The surface treated here asks a binder to do two different jobs within a small area. Part of it is greasy, with phenylalanine, leucine and proline side chains that reward close, water-excluding packing. Beside these lie acidic side chains and stretches of exposed backbone, which call for charge or hydrogen bonds in the right places. The target is 7,8-dihydroneopterin aldolase, an enzyme of folate biosynthesis, from an unclassified member of the Bacillota. The binder is a minibinder of 63 residues. Everything below, structures and outcomes alike, comes from computation; no effect described here has been checked at the bench.

Target sequence: MDKIAINNISVFGYHGVLPSEQELGQEFQVSLVLGVDLSGLENDRLESVLDYRLAVDAVREIIQGSRCFLLETLAQRIARRLLSFPELQEVTVKVGKPHPPLPGVRGGVFVEIFRRQGEGLPCPEQLT

Starting binder sequence: GESELEDIAKENFQRLLDKYGDAESAYKQFKKAAEVYKDSADSDYFKKKFELIEEFFKELLKQ

The two are predicted to dock like this:
Amino acid sequence: MDKIAINNISVFGYHGVLPSEQELGQEFQVSLVLGVDLSGLENDRLESVLDYRLAVDAVREIIQGSRCFLLETLAQRIARRLLSFPELQEVTVKVGKPHPPLPGVRGGVFVEIFRRQGEGLPCPEQLT
Amino acid sequence: GESELEDIAKENFQRLLDKYGDAESAYKQFKKAAEVYKDSADSDYFKKKFELIEEFFKELLKQ
Repeated sequence: MDKIAINNISVFGYHGVLPSEQELGQEFQVSLVLGVDLSGLENDRLESVLDYRLAVDAVREIIQGSRCFLLETLAQRIARRLLSFPELQEVTVKVGKPHPPLPGVRGGVFVEIFRRQGEGLPCPEQLT
Repeated sequence: GESELEDIAKENFQRLLDKYGDAESAYKQFKKAAEVYKDSADSDYFKKKFELIEEFFKELLKQ
């Protein structure tokens, strides 16, 4: 599986369970690994360009949008949104708080998930 | 940059006002929440943002 990596997208947001996180917000960092098929790209032309910029825009929209309590929920929203792009076959989403307001946590708090197209979607039971 | 930080601080300030309904209540809650970040990873970003929000409240509370 060919892959596009986008590292350390920085976006300010208000996600979190702590009142101080919801009041004052913090930086969030998102890293993506986009599973794509690049084998059909014969020329340096238009179709090779748009997937990762649209992915960055989608991440910014989600982090700046409706507040989540959990990083897990935030990661799943990002993955679900990105898999709406027909060119994506799979995605790894790592999202976290590099500087959370938690005593003793110096390396940040991060969640990483992996999702494939159609994974976890309920199938209609009309053909079994 | 500095203009992006000011925009974030203005948005945060307005968000606090909207939530608490009056400037004195919002300022009290801002001060309480900011204390939790006191010992967070040292970032000039947070310090500068909180200083801007403090200034916005002080101007508003003058009149």

The binder met the target through three helices. Helix 1 ran past the target's Phe12, Tyr14 and Glu23, helix 2 lay over the short target helix from Ser20 to Leu24, and helix 3 reached Phe12, Leu24 and Gln26. The loop between helices 2 and 3 sat near the target's 98–106 loop. In each round, mutations were made on the best design so far, called the parent.

Following I8L, binding to the target was predicted to be essentially unaltered, and the parent stayed as it was. Residue 8 sits on helix 1 of the binder, where Ile8 packed against the target's Phe12. Leu8 made the same contact. The two side chains are equally greasy and nearly the same size, which probably explains why the swap cost and gained nothing.

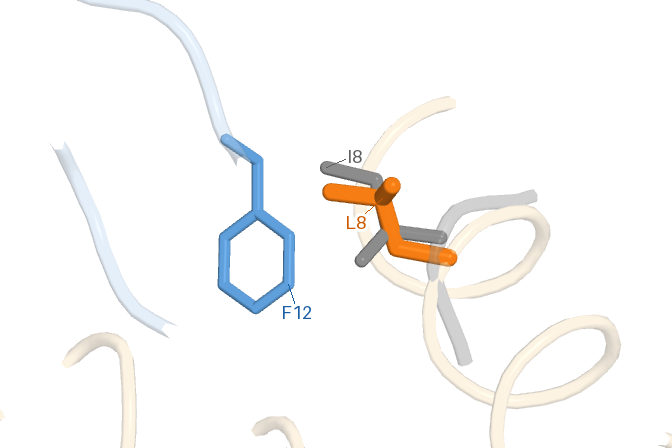
Binder mutation I8L beside target residue Phe12, with the old side chain in gray, the new one in orange and the target's residues in blue. Here and below, any dashes link polar atoms that lie close in one sampled model; a bond that most other predictions lack is treated as absent in the text.

With Y37N, the binder was predicted to hold the target less firmly, so the mutation was dropped. Tyr37, on helix 2, lay against Ser20, Leu24 and Pro101 of the target, and its side chain hydrogen-bonded to the backbone of Gly25. The model could not place the variant reliably, so its own contacts are unknown. A likely reason is that asparagine, small and polar, cannot fill the space of an aromatic ring between a leucine and a proline.

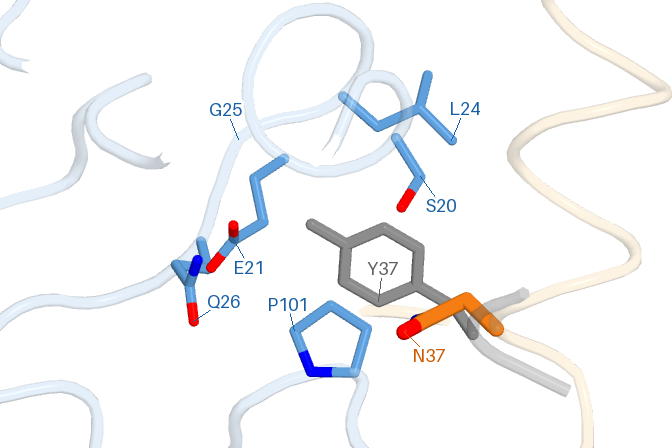
Binder mutation Y37N, laid onto the earlier design's pose, near target residues Ser20, Leu24, Gly25 and Pro101.

Incorporating K19D was predicted to reduce affinity, and the parent was kept. Lys19, on helix 1, packed along the target's Glu23 and formed a salt bridge with it. Aspartate reverses the charge, which would set two acids against each other where there had been an attraction. That repulsion is the probable cause, although the variant had no dependable predicted pose from which to confirm it.

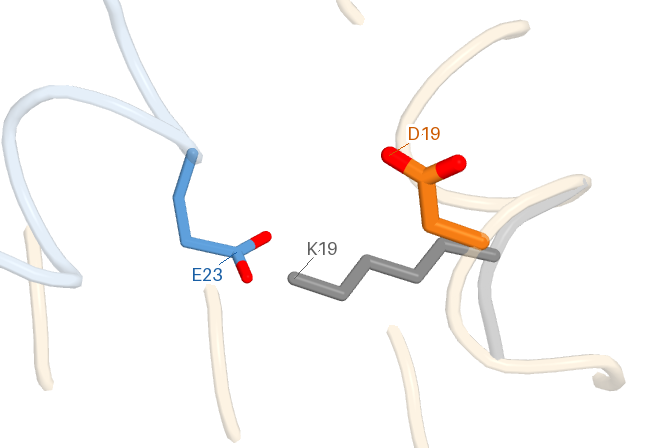
Binder mutation K19D, laid onto the earlier design's pose, near target residue Glu23.

For K19H, K49V and F50V together, the model expected binding to fall, and none was carried forward. Lys19 held the salt bridge to Glu23. On helix 3, Lys49 packed on Phe12 and hydrogen-bonded through its side chain to the backbone of Leu24, while Phe50 packed on Leu24. Valine can offer no side-chain hydrogen bond and is much smaller than phenylalanine, so losses at all three positions are plausible. The round could not divide the blame, and the model settled on no clear pose.

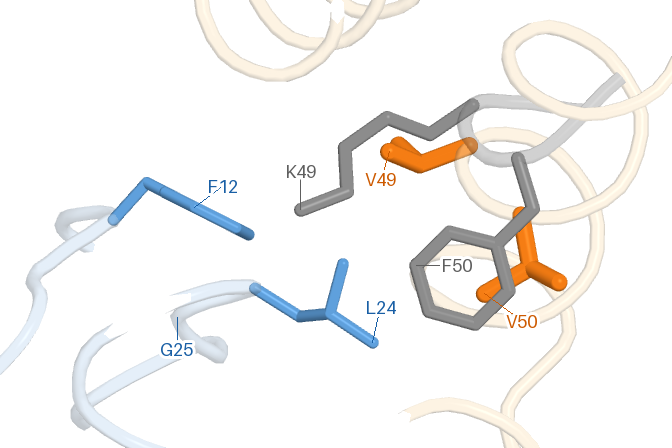
Binder mutations K49V and F50V near target residues Phe12, Leu24 and Gly25.

Re: I8T on this binder — predicted to bind the target just like the parent, which remained in place. Thr8 still touched the target's Phe12, as Ile8 had, and Phe46 on helix 3 picked up a contact with His99. Threonine is smaller and more polar than isoleucine, yet keeps a methyl group that can rest against an aromatic ring. That may be enough at this spot.

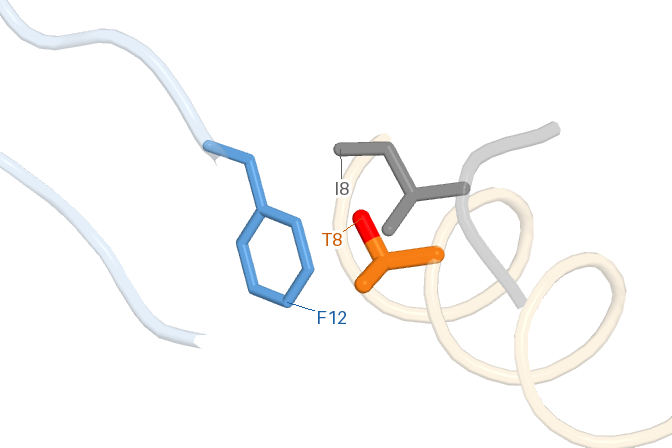
Binder mutation I8T near target residue Phe12.

Following K19H, now made alone, binding to the target was predicted to be reduced, and lysine stayed. The residue at stake was again the partner of the target's Glu23. Histidine is shorter than lysine and mostly uncharged at neutral pH, so it probably makes a weaker match for the acid. The variant's pose was too uncertain to show what became of the contact. This result shows that K19H was unfavorable by itself, though it leaves open what K49V and F50V did in the earlier trio.

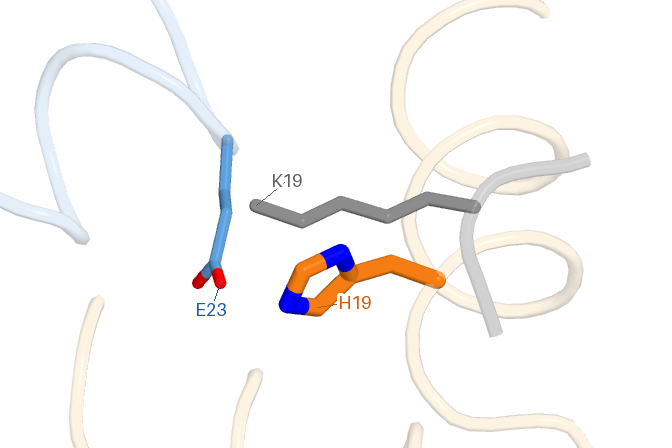
Binder mutation K19H near target residue Glu23.

With Y37F, the binder was predicted to hold the target more firmly, and this version became the new parent. The change removes only the hydroxyl of Tyr37, and with it the hydrogen bond to the backbone of Gly25. Phe37 kept its packing on Ser20, Leu24 and Pro101 and added Glu21. The inference is that the ring matters more here than the hydroxyl, which would have to shed water to be buried. The poor showing of Y37N fits the same reading.

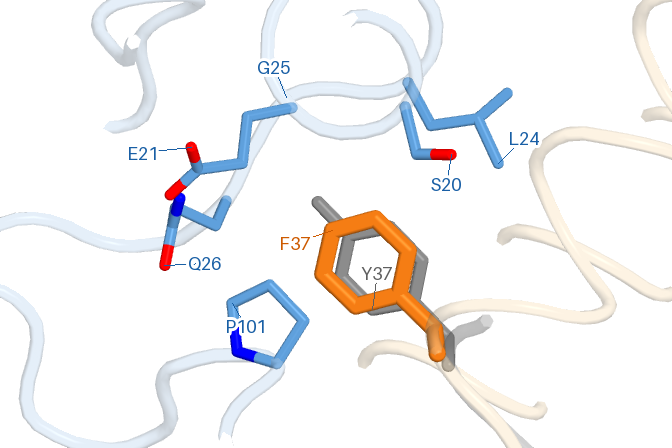
Binder mutation Y37F near target residues Ser20, Glu21, Leu24, Gly25 and Pro101.

Incorporating Y20R was predicted to reduce affinity, and the Phe37 parent was retained. Tyr20, near the end of helix 1, both packed on the target's Glu23 and hydrogen-bonded to it. Arginine carries a charge opposite to glutamate's, so the result is not obvious from electrostatics. Losing the aromatic ring may have mattered more, but the model gave no dependable pose for Arg20, and the explanation remains tentative.

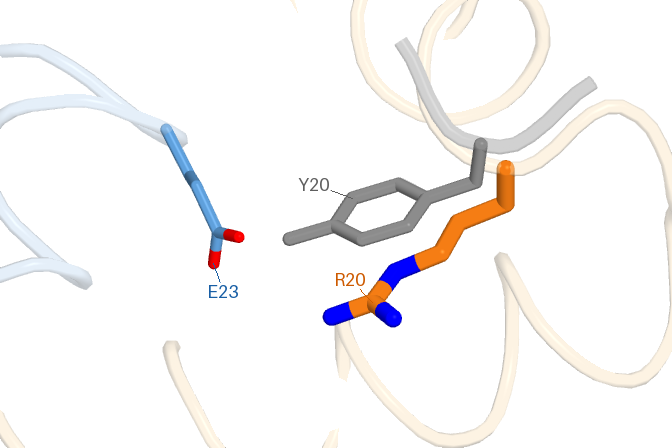
Binder mutation Y20R near target residue Glu23.

For I8E and A34L together, the model expected binding to fall, and neither was kept. Glu8 gave up the packing on Phe12 and hydrogen-bonded to Tyr14 instead. On helix 2, Ala34 had only grazed Leu24, whereas Leu34 packed on it properly. Arg15 also gained a hydrogen bond to Tyr14 and Val36 a contact with Pro101, while Asn12 lost its packing on Leu24. On balance the contacts don't explain the decline. A charged group in place of a greasy one near Phe12 is one possible cause, but the pair was not separated.

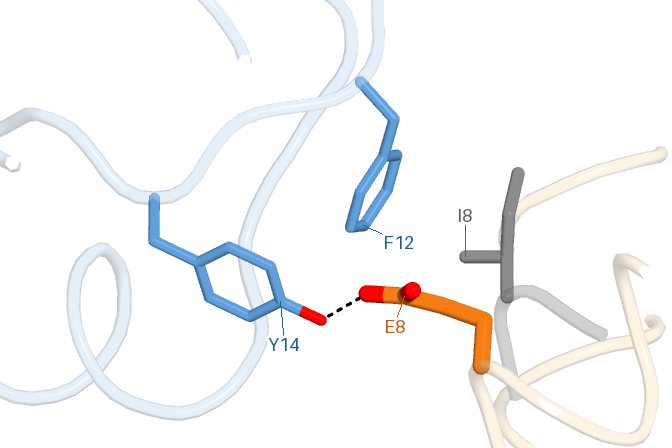
Binder mutation I8E near target residues Phe12 and Tyr14.

Re: N12R on this binder — predicted to bind the target about as well as the parent, which was left unchanged. Asn12, in the middle of helix 1, had hydrogen-bonded to the backbone of Glu23 and packed on Leu24. Arg12 packed on Phe12 and hydrogen-bonded to the backbone of Leu24, but Lys49 lost its own bond to that same backbone. Tyr45 gained His99, while Ser43 lost it and Phe46 lost Gln26. The likeliest reading is an exchange of contacts with no net profit.

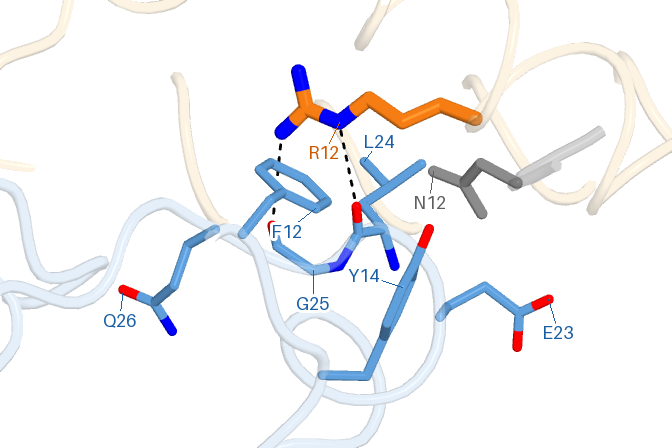
Binder mutation N12R near target residues Phe12, Glu23 and Leu24.

Following A34V and F50Y together, binding to the target was predicted to be much the same, and the parent stood. Val34 made no more than the glancing contact with Leu24 that Ala34 had made, and Tyr50 packed on Leu24 just as Phe50 had. Elsewhere, Phe37 gained Gln26 and Ser43 lost His99. Tyrosine preserves the aromatic ring, which probably accounts for the unchanged packing at position 50.

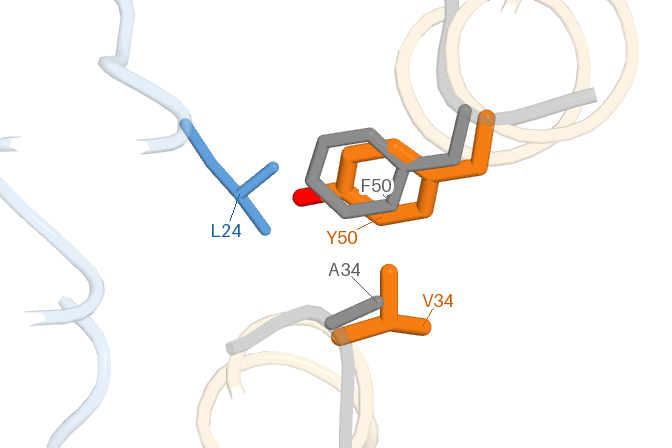
Binder mutations F50Y and A34V near target residue Leu24.

With E11Q and S40A together, the binder was predicted to hold the target more firmly, and both mutations passed into the new parent. Glu11, on helix 1, had no lasting contact with the target; Gln11 made slight ones with Phe12 and Tyr14. In the loop after helix 2, Ser40 had packed on Pro101 and Leu102, and Ala40 kept only Pro101. Ala41 gained Arg106 and Ser43 lost His99. Such modest shifts don't clearly explain the gain. Fewer polar groups beside greasy residues may have helped, but credit cannot be assigned to either mutation.

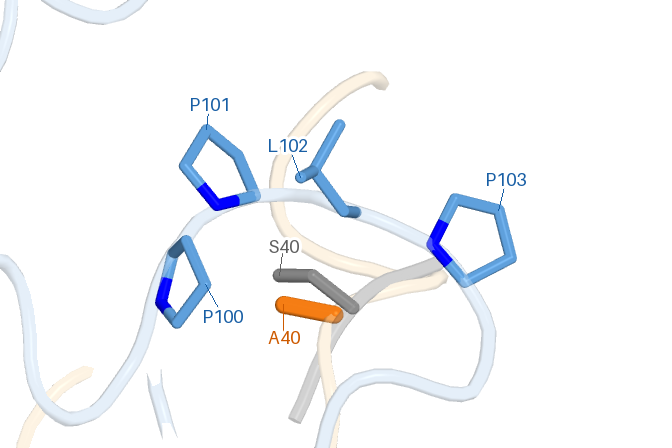
Binder mutation S40A near target residues Pro101 and Leu102.

Incorporating N12E, A34Q and K49V together was predicted to reduce affinity by a wide margin, and the parent was kept. Asn12 had hydrogen-bonded to the backbone of Glu23 and packed on Leu24, Ala34 had skimmed Leu24, and Lys49 had packed on Phe12 and hydrogen-bonded to the backbone of Leu24. Glu12 would bring a negative charge close to an acidic stretch of the target, a plausible source of trouble. With no reliable pose and three mutations at once, the damage cannot be apportioned.

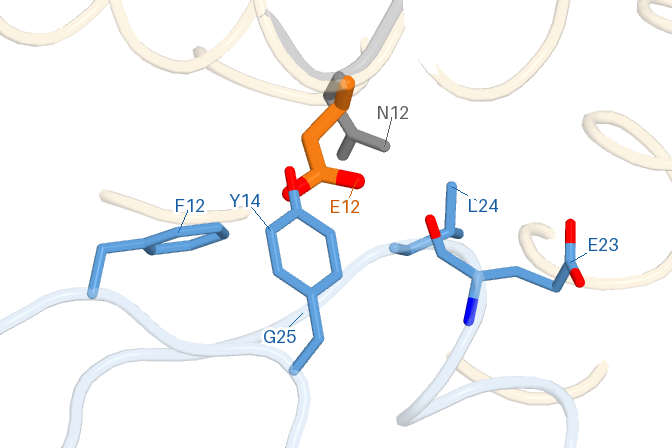
Binder mutation N12E, laid onto the earlier design's pose, near target residues Glu23 and Leu24.

For K49R, the model expected binding to rise by a large margin, and arginine was carried forward. Lys49 had packed on Phe12 and hydrogen-bonded to the backbone of Leu24. Arg49 did both and added a hydrogen bond to the backbone of Gly25. Arg15 and Tyr45 also gained bonds to the backbone of Glu23 and Glu27. Arginine can form more hydrogen bonds than lysine while keeping the positive charge, which probably suits this stretch of exposed backbone.

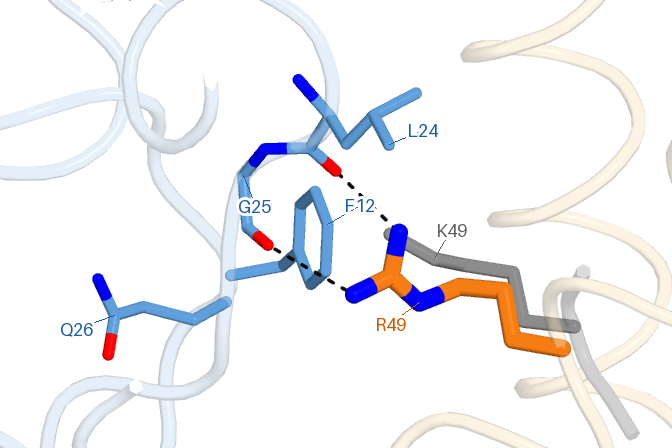
Binder mutation K49R near target residues Phe12, Leu24 and Gly25.

Re: I8L, N12T and E35K together on this binder — predicted to bind the target more tightly than the parent, and all three were kept. Leu8 packed on Phe12 as Ile8 had. Thr12 retained the contact with Leu24 and added a hydrogen bond to Tyr14. Residue 35, on helix 2, touched nothing on the target before or after. Gln11 also bonded to Tyr14, Leu16 gained Glu23 and Phe37 gained Glu21, while Arg15 and Tyr45 lost their newly made backbone bonds. The added bonds to Tyr14 may have contributed, but the trio was never split.

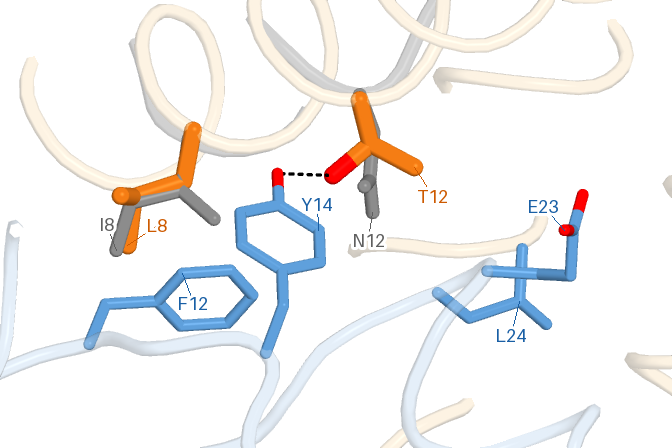
Binder mutations N12T and I8L near target residues Phe12, Tyr14 and Leu24.

Following A40N, A41Q and Y45N together, binding to the target was predicted to be reduced, and all three were dropped. Asn40 hydrogen-bonded to the backbone of Pro100 and Val105, but Gln41 lost everything Ala41 had: backbone hydrogen bonds with Leu102 and Arg106, and packing on Gly104, Val105 and Arg106. Asn45 lost Tyr45's contact with His99, as did Asp42, though Ser43 gained one. Bulkier side chains in a close-fitting loop probably disturbed it, but the mutations' shares are unknown.

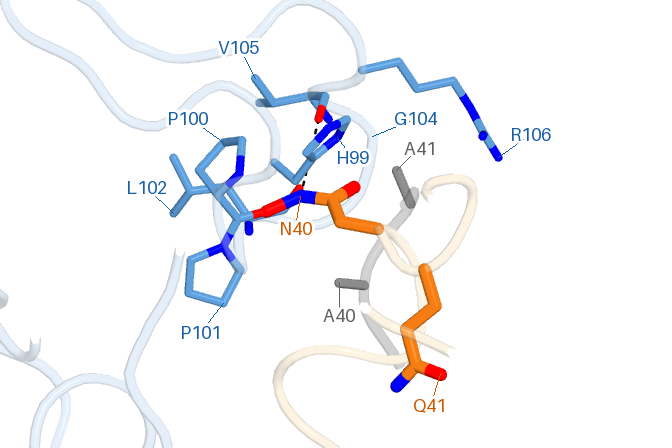
Binder mutations A40N and A41Q near target residues Pro100, Leu102, Val105 and Arg106.

With F46Y, the binder was predicted to hold the target just as firmly, and the parent remained. Phe46, on helix 3, packed on His99. Tyr46 did the same, added Gln26 and hydrogen-bonded to the backbone of His99. Those extra contacts brought no predicted advantage, perhaps because the cost of drying the hydroxyl offset the new bond.

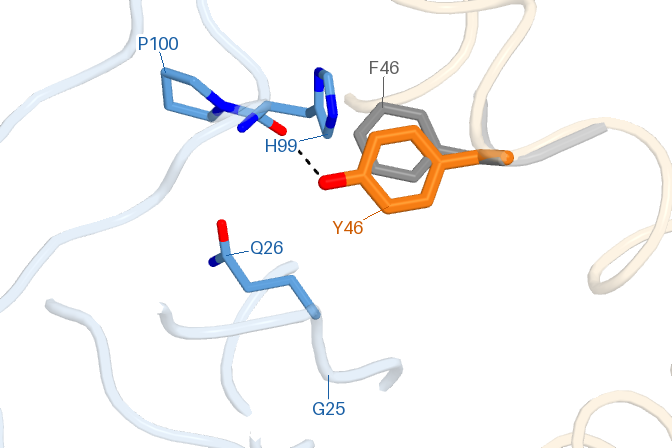
Binder mutation F46Y near target residues Gln26 and His99.

The best design was therefore the parent of that round, which differed from the start by I8L, E11Q, N12T, E35K, Y37F, S40A and K49R. It was predicted to bind far better than the starting design, with a confidently modelled interface.

Final binder sequence: GESELEDLAKQTFQRLLDKYGDAESAYKQFKKAAKVFKDAADSDYFKKRFELIEEFFKELLKQ

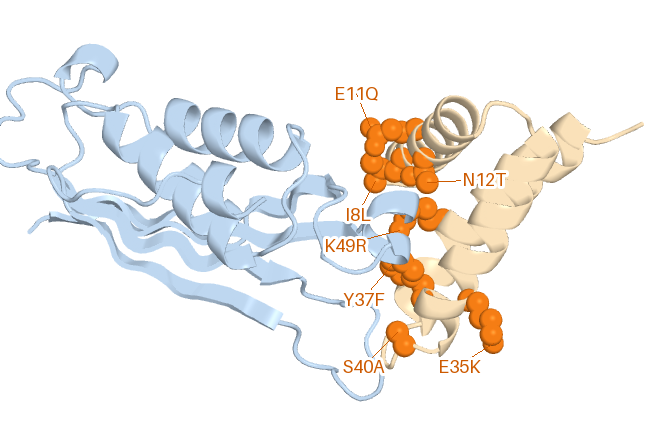
The whole final complex, with the target in pale blue, the binder in pale orange and the side chains that differ from the start as orange spheres.

Overall, the predictions favor a binder that packs aromatic and greasy side chains around the target's Leu24 and reserves charge for a few fixed points. Position 37 wants a flat, greasy ring: phenylalanine surpassed tyrosine, and asparagine did poorly. Position 49 wants a long, positive side chain that hydrogen-bonds to the backbone of Leu24 and Gly25, with arginine well ahead of lysine; valine appeared there only in losing combinations. Position 19 wants lysine opposite Glu23, since both aspartate and histidine weakened the prediction, and position 20 wants its tyrosine rather than arginine.

Other positions are more forgiving. Isoleucine, leucine and threonine served about equally at position 8 against Phe12, while glutamate was seen only in a losing pair. Position 12 accepted arginine without loss and threonine within a winning trio; glutamate there belonged to a badly losing one. Phenylalanine and tyrosine were equivalent at position 46, and probably at 50, where tyrosine was tested alongside A34V. Small residues at 40 and 41 appear to suit the loop facing Pro101 to Arg106, though that rests on combined mutations.

The things to avoid are acids near Glu23, small polar residues in place of buried rings, and the assumption that more contacts mean better binding. Several variants gained hydrogen bonds without any predicted benefit.